Mutational analysis of a minibinder designed against NifQ

The starting design was a 70-residue helical minibinder, modelled with its second helix lying across helices and loops of the nitrogen fixation protein NifQ from Alphaproteobacteria. All structures and binding effects described here were computed, and experiments would be needed to confirm them.

Target sequence: MSDSLHAMLMSGGTGDPFDRHVLACAIASGFAPPDRLLTNTLALSLTDLRLLLETLFPHALGLLDVHPPWRGPQADEPEEPDLRALLYEGRTLGGDPTMARWLTRIITRRSLGAAHLWEDLGLSSRADLVRLMDRHFAPLAARNPGMRWKKFFYRSMCERDGVLLCKAPNCEVCEDYALCFVPDEAPHPATLPLTATPESPRV

Starting design: MLKEIYEELEKEKKALVKLKDETMEELINNYGFSPEEAYAYVKEHMFLEILELSAARYFVKEMIEKEEKK

This is the structural model for those sequences.
Amino acid sequence: MSDSLHAMLMSGGTGDPFDRHVLACAIASGFAPPDRLLTNTLALSLTDLRLLLETLFPHALGLLDVHPPWRGPQADEPEEPDLRALLYEGRTLGGDPTMARWLTRIITRRSLGAAHLWEDLGLSSRADLVRLMDRHFAPLAARNPGMRWKKFFYRSMCERDGVLLCKAPNCEVCEDYALCFVPDEAPHPATLPLTATPESPRV
Amino acid sequence: MLKEIYEELEKEKKALVKLKDETMEELINNYGFSPEEAYAYVKEHMFLEILELSAARYFVKEMIEKEEKK
């Protein structure tokens, strides 16, 4: 189903082929088993989902006919507003603000997942995620010295706002970002000590 | 005529969406499915067909628009 849906989405429509690839991946992974609602997994209202489809995948508007009648995005987790702000403020200048808004919401919601961010976005590779960030969030992406993206996001929110998203007691004295915000675990650096450092650079 | 094909594809899509809803109701009411199980079934078996009809209808619309620009 997921591969078939991605192929159908890419079979038509308008817009940049890479942008369409990214959004097609997010849609296909957000609609595949386990049975999740696209509005929840994309963090988009039905109005925004309809606009996205009309803009990039008008041949796929039938997705709205198969969406269950219980609609609407799931409520934010506590870190989502701050992460959306980080992403949107870090958007590439001169880009499409509507596309940036959609990607901001999608990336934020998928950052709550347990896997690597590129996997949670349904992308084909980490390279796709790097390209996505360099294209749509270039100022923010330039600040990432090679950290895993979810770790980078949570560290950046901690530094910007002084907000305790990283469970501050363990991060207050920790300037070694290689030790913070390990993927798949809570933002609780004390439980993910030095073993997650660069001596173990896995994808 | 392309406009007639366009309208026929819309009718077929609406009929299949209605059948999807009726199938879900039958699975829930007569076969003991939860709403989530019924949704998973129709998604697995009917979803792509509905999307393919929607895409075909869109493609016919593009053909109509091309003819009207000539």
């Amino acid at each position: 189903m997921s591969d078939s849906l991605h192929a159908m989405l890419m079979s038509g429509g308008t817009g940049d082929p890479f942008d369409r690839h990214v959004l097609a991946c997010a849609i296909a992974s957000g609609f595949a088993p386990p049975d999740r609602l696209l509005t929840n997994t994309l963090a988009l209202s039905l109005t925004d989902l309809r606009l996205l489809l009309e803009t990039l995948f008008p041949h796929a508007l039938g997705l709205l006919d198969v969406h269950p009648p219980w609609r609407g995005p799931q409520a934010d987790e506590p870190e989502e507003p701050d992460l959306r702000a980080l992403l949107y403020e870090g958007r590439t200048l001169g880009g499409d603000p509507t596309m940036a808004r959609w990607l901001t919401r999608i990336i934020t919601r998928r950052s709550l997942g347990a896997a690597h961010l590129w996997e949670d976005l349904g992308l084909s590779s980490r390279a796709d995620l790097v390209r996505l960030m360099d294209r749509h969030f270039a100022p923010l992406a330039a600040r990432n010295p090679g950290m895993r993206w979810k770790k980078f996001f949570y560290r950046s929110m901690c530094e910007r706002d002084g907000v305790l998203l990283c469970k501050a007691p363990n991060c207050e004295v920790c300037e070694d970002y290689a030790l913070c915000f390990v993927p798949d675990e809570a933002p609780h650096p004390a439980t993910l000590p030095l073993t997650a450092t660069p001596e173990s650079p896995r994808v | 005529m392309l406009k007639e094909i366009y309208e026929e594809l819309e009718k077929e899509k609406k009929a299949l969406v209605k059948l999807k809803d009726e199938t879900m109701e039958e699975l829930i009411n007569n076969y003991g499915f939860s709403p989530e199980e019924a949704y998973a079934y129709v998604k697995e078996h009917m979803f792509l067909e509905i999307l393919e009809l929607s895409a075909a209808r869109y493609f016919v619309k593009e053909m109509i628009e091309k003819e009207e620009k000539k």

Along binder helix 2, Y39 rested on target P68, and K43 lay against target M1 and F31, hydrogen bonding to the F31 backbone. Binder F47, L48, I50 and L51 covered a largely nonpolar surface formed by target M1, S4, M8, F31, G62, L63 and V66. Further along, binder S54, A55 and Y58 met the target around P58, H59 and G62. From binder helix 1, K13 formed a salt bridge with target D65, which V17 also touched. Each mutant was made from, and compared with, the best design so far, termed the template.

1. The Y58L mutation replaced a helix 2 tyrosine that lay against target P58 and H59. Predicted affinity decreased sharply, and the starting design remained the template. No well-defined binding mode was found. A flat aromatic ring probably covered the proline and histidine rings of this loop in a way that a shorter, branched leucine could not.

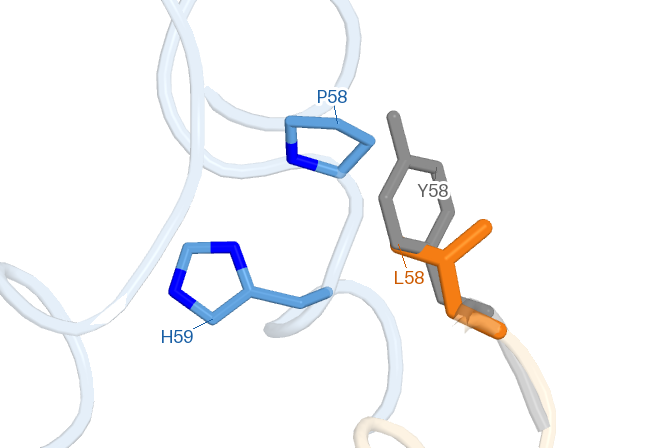
Binder mutation Y58L beside target P58 and H59, with the old side chain in gray, the new one in orange and target residues in blue. These views use one predicted model apiece and draw its polar contacts as dashes; the text follows the consensus of the predictions, so the two can differ.

2. Binder S54, which hydrogen bonded from helix 2 to the backbone of target G62, was changed to phenylalanine (S54F). The mutant was a far poorer predicted binder and was discarded. It could not be placed reliably on the target, perhaps because the helix passed too close to that glycine to admit a large ring.

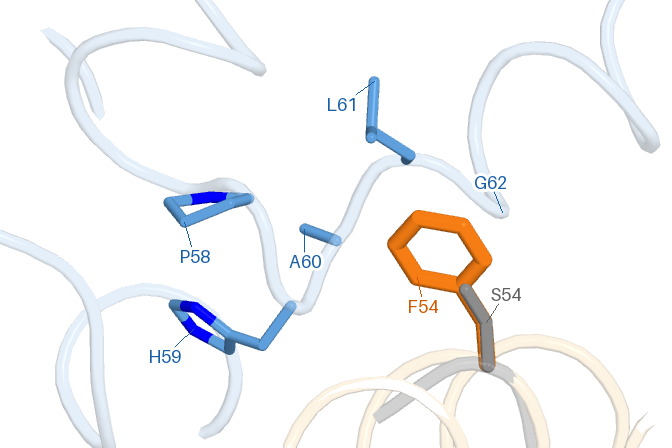
S54F laid onto the template's pose, with target P58, H59, A60, L61 and G62.

3. I50Q substituted glutamine for the helix 2 isoleucine in contact with target V66. This was predicted to weaken binding greatly, so isoleucine stayed. No convincing complex emerged, suggesting that a polar amide was a poor partner for the valine side chain.

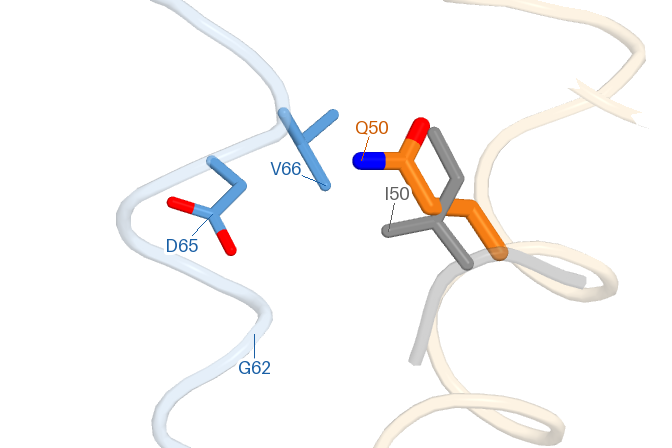
I50Q with target G62, D65 and V66.

4. M24F, I28V and L51I were introduced together. Binder M24 and I28, in helix 1, had no persistent target contacts, whereas L51, in helix 2, touched target M8, G62 and L63. The combination was expected to enhance affinity and became the template. Binder I51 kept target M8 and L63 and reached F31 and V66; binder F24 only grazed target W70, and V28 made no lasting contact. Binder K43 also left target M1 and gained a hydrogen bond to the backbone of target R36. A closer fit of isoleucine to the hydrophobic patch was plausible, but no mutation was tested alone.

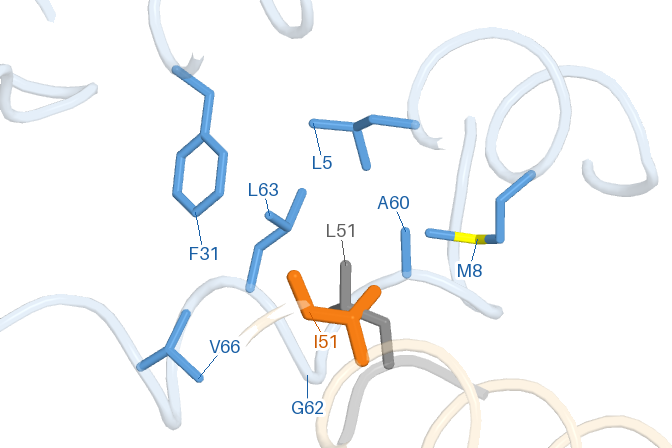
L51I among target L5, M8, F31, G62, L63 and V66.

5. In the new template, binder Y39 lay against target D35, L37 and P68; Y39D replaced it with aspartate. The mutation was expected to hurt binding severely and was not kept. The aspartate formed a salt bridge with target R71, which apparently could not make up for the lost packing of the ring against the loops.

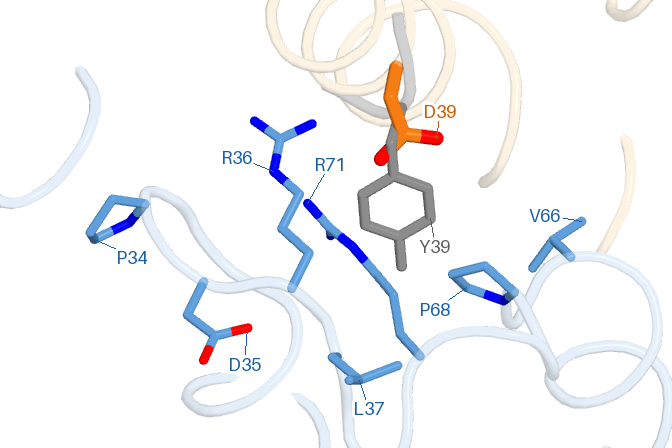
Y39D with nearby target residues, including D35, L37, P68 and R71.

6. A40F enlarged a helix 2 alanine that lightly touched target P34 and D35. Predicted affinity decreased, and alanine was retained. The phenylalanine lay against target R36, while binder K43 lost its hydrogen bond to that residue's backbone and sat near its positive charge. The added bulk may thus have turned a favorable neighboring interaction into a repulsive one.

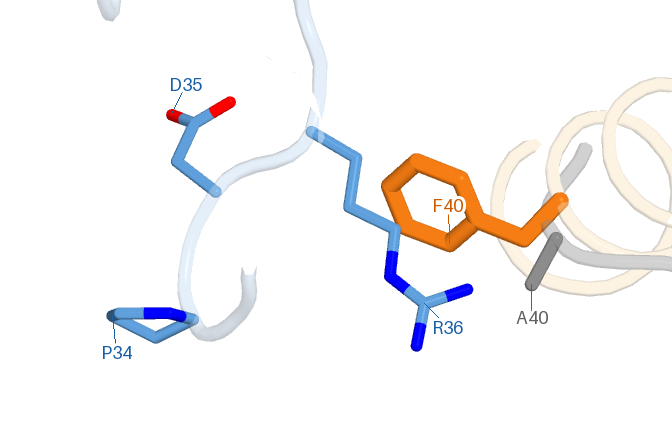
A40F beside target P34, D35 and R36.

7. S54A removed the hydroxyl from the binder serine that hydrogen bonded to the backbone of target G62. This mutant was a better predicted binder and became the template. The alanine made only glancing contact with target H59 and G62, and neighboring binder A55 settled against target M8. Alanine favors helices and has no hydroxyl to strip of water, which may have outweighed the lost bond. Together with S54F, this suggested a preference for a small side chain.

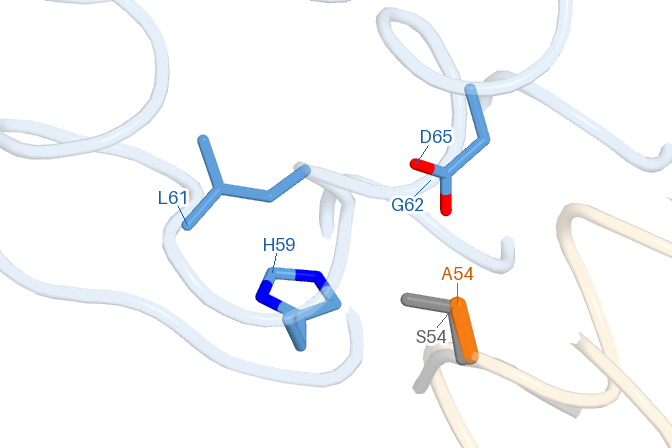
S54A with target H59, L61, G62 and D65.

8. Y58V placed valine where the binder tyrosine covered target P58 and H59. It was expected to reduce affinity substantially, and the template was unchanged. As with leucine, no dependable bound arrangement was obtained. Hydrophobicity alone therefore seemed insufficient here without the reach and flat face of tyrosine.

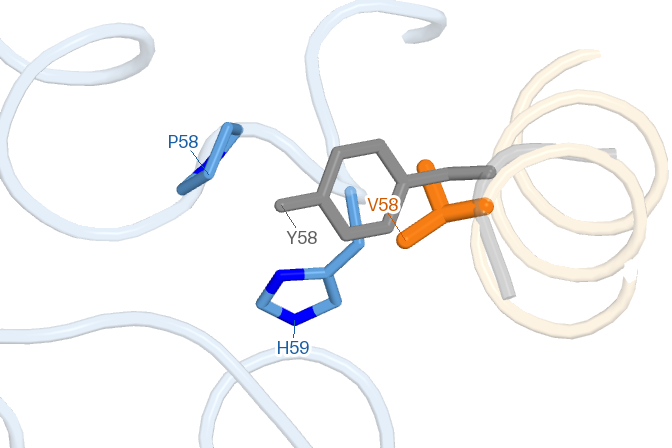
Y58V superimposed on the template's pose, beside target P58 and H59.

9. Binder K43 by now hydrogen bonded to the backbones of target F31, P33 and R36 and lay along F31 and P34. Reversing its charge with K43D was predicted to weaken binding markedly, so lysine was kept. The aspartate formed a salt bridge with target R36 but none of the backbone bonds. Binder E36 gained a salt bridge with target R71, and binder Y39 traded packing on target L37 for a bond to the V66 backbone. Binder K20 lost a bond to target D65, and binder A40 left target P34. The new pairings probably could not replace an amine able to donate hydrogen bonds to the loop's carbonyls.

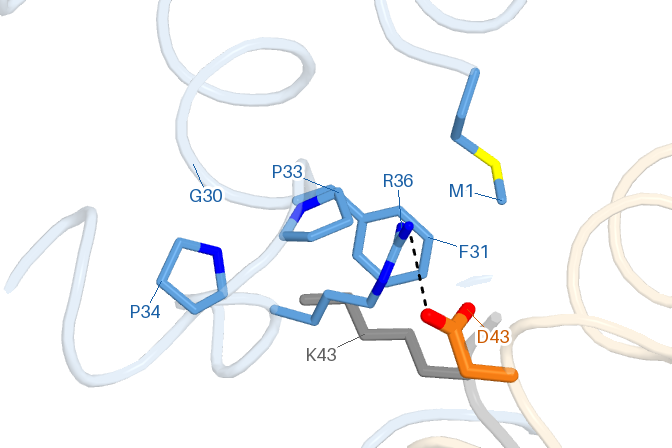
K43D with target M1, G30, F31, P33, P34 and R36.

10. I51K exchanged the binder isoleucine contacting target F31 and L63 for lysine. Predicted affinity decreased steeply, and the mutant was dropped. It had no clear placement on the target, consistent with the cost of burying a charge in a hydrophobic patch.

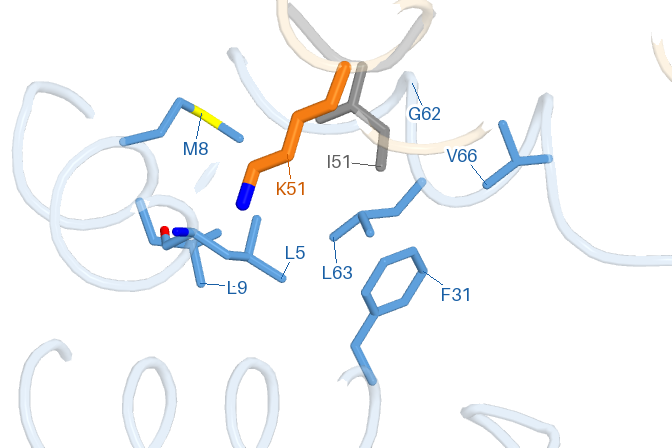
I51K laid onto the template's pose, among target residues including M8, F31, L63 and V66.

11. A55S added a hydroxyl to the helix 2 alanine resting on target M8. The mutation was expected to hurt binding and was not carried forward. Serine only brushed target M8 and H59. Further away, binder A40 and K43 lost their packing against target P34, and the lysine lost its bond to target P33. A polar group may have suited the methionine less well, altering how the whole helix sat.

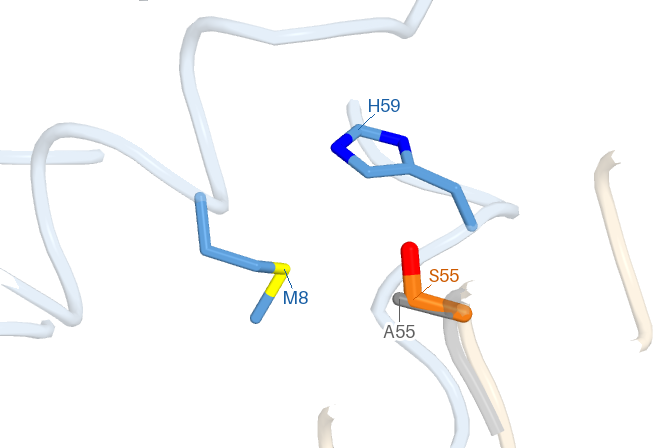
A55S beside target M8 and H59.

12. K20F, A55Y and F59T were combined. In the template, K20 in helix 1 hydrogen bonded to the backbone of target D65, A55 touched target M8, and F59 in helix 2 lay against target G12 and H59. The result was a much poorer predicted binder and was set aside. No well-defined complex was obtained. Crowding by the tyrosine, loss of the lysine's bond and loss of the phenylalanine ring were all possible causes that could not be separated.

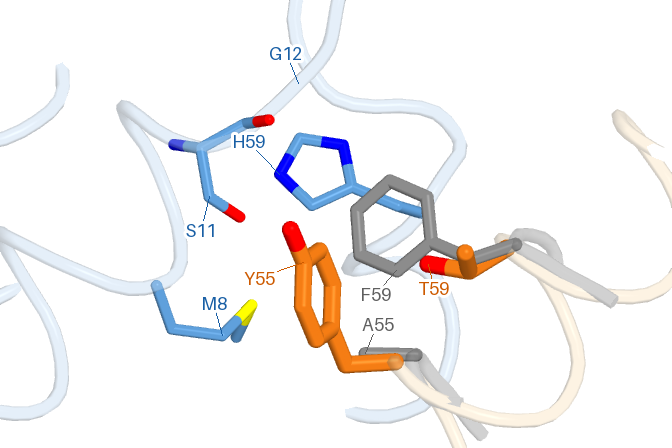
A55Y and F59T superimposed on the template's pose, with target M8, S11, G12 and H59.

13. Y39Q put glutamine in place of the binder tyrosine contacting target L37 and P68. This was expected to reduce affinity, and tyrosine stayed. Glutamine made only marginal contact with target V66 and P68, and the bond from binder K20 to target D65 was lost. Like aspartate, it probably lacked the broad surface needed to cover the leucine and proline.

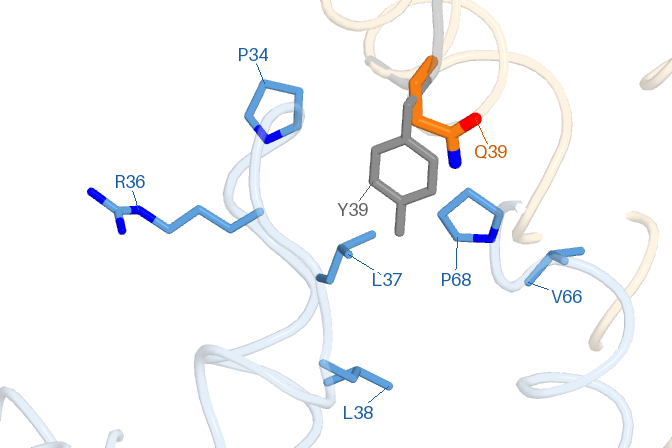
Y39Q with target P34, R36, L37, L38, V66 and P68.

14. A54G, A55S and Y58H altered one stretch of binder helix 2, where A54 skimmed target H59 and G62, A55 met target M8, and Y58 covered target P58 and H59. Together they were predicted to weaken binding greatly, and none was kept. The histidine still contacted both target P58 and H59, the serine lay against H59 instead of M8, and the glycine grazed H59. These modest changes did not explain so large an effect. A55S had been unfavorable alone, and glycine may also have destabilized the helix.

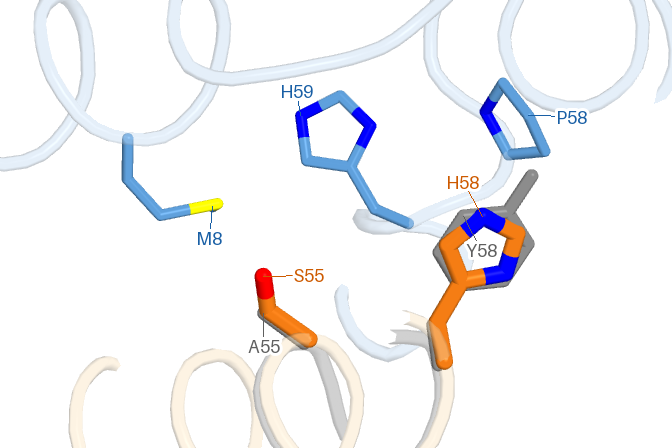
Y58H and A55S with target M8, P58 and H59.

15. K20E reversed the charge of the helix 1 lysine bonded to the backbone of target D65. A large decrease in predicted affinity followed, leaving the template unchanged. The mutant could not be positioned with any certainty. Its carboxylate could not donate the lysine's hydrogen bond and was probably repelled by the target aspartate.

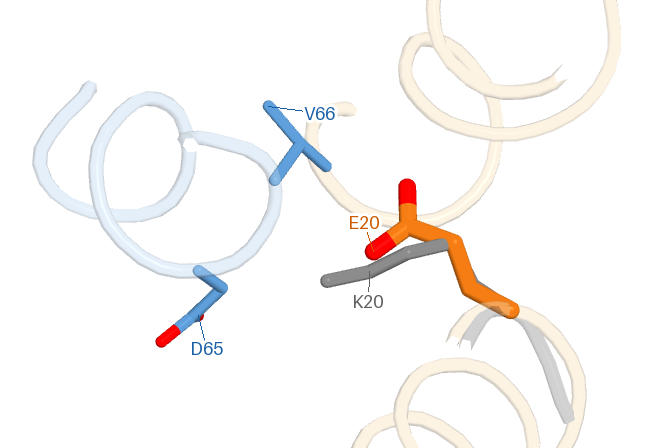
K20E laid onto the template's pose, beside target D65 and V66.

16. Y39W, K43L and A55N were made together. Binder Y39 had contacted target L37 and P68, K43 had bonded to the target backbone at F31, P33 and R36, and A55 had touched target M8. The set was expected to hurt binding severely and was rejected. The binder shifted on the target. Tryptophan spread over target F31, R36, V66, H67 and P68 and bonded to the R36 backbone; leucine met target M1, F31 and R36; and asparagine touched target M8 and bonded to S11. Packing by binder A40, F47 and I51 also changed. Loss of the lysine's hydrogen bonds may have outweighed the new contacts, although no single mutation could be blamed.

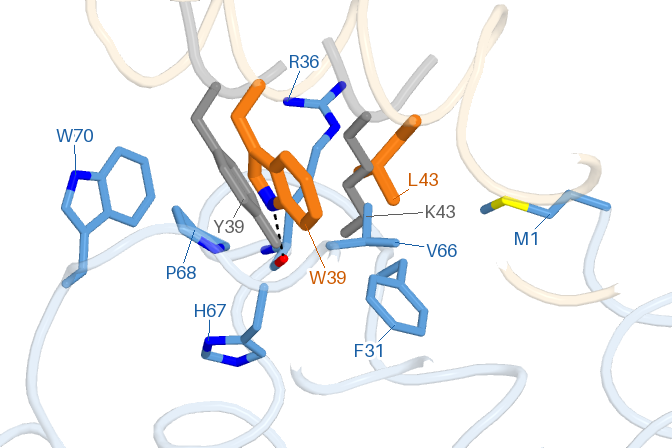
Y39W and K43L with target M1, F31, R36, V66, H67, P68 and W70.

17. F47A replaced the helix 2 phenylalanine lying against target F31 and V66 with alanine. Predicted affinity increased, and the mutant became the template. Alanine touched the same target residues, so the contacts did not explain the gain. The ring may have been bulkier than the site required, or alanine may have stabilized the helix.

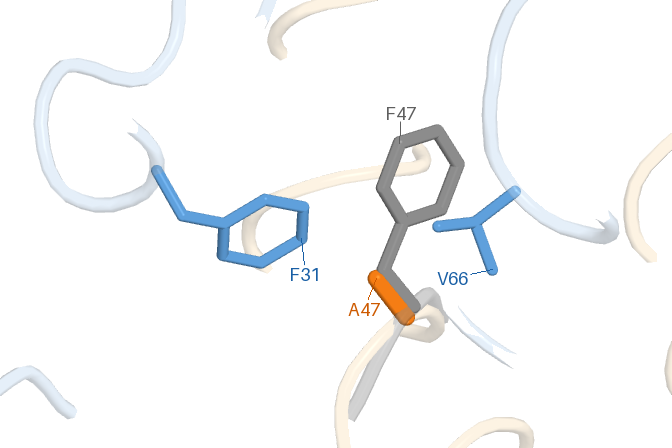
F47A beside target F31 and V66.

The best design overall was mutant 17, which carried M24F, I28V, F47A, L51I and S54A. It was a far better predicted binder than the starting design, and its modelled interface was well defined.

Final design: MLKEIYEELEKEKKALVKLKDETFEELVNNYGFSPEEAYAYVKEHMALEIIELAAARYFVKEMIEKEEKK

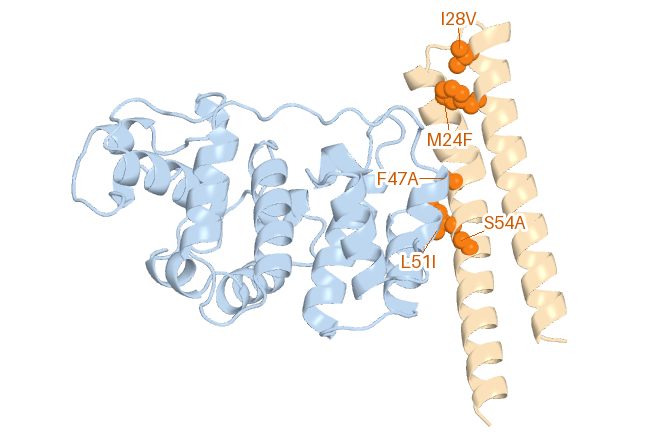
The final complex, with the target in pale blue, the binder in pale orange and side chains that differ from the starting design as orange spheres.

Overall, the predictions favored a binder helix with a compact nonpolar center flanked by tyrosines. In the center, binder A47, I50 and I51 covered target F31, L63 and V66, and glutamine at position 50 or lysine at 51 was strongly disfavored. On one side, binder Y39 lay over target L37 and P68 and was preferred to smaller polar residues. On the other, binder Y58 lay over target P58 and H59 and was preferred to aliphatic ones. Neighboring binder F59 also contacted the target but was never changed alone.

Lysine was favored at binder position 43, bonding to the target backbone at F31, P33 and R36, and at position 20, bonding to the backbone of target D65. Acidic residues at either position greatly reduced predicted affinity, and new salt bridges to target arginines did not compensate for replacing binder Y39 or K43. Alanine was the best residue tested at binder positions 40, 47, 54 and 55, where the predictions argued against phenylalanine at the first three and serine at the last two.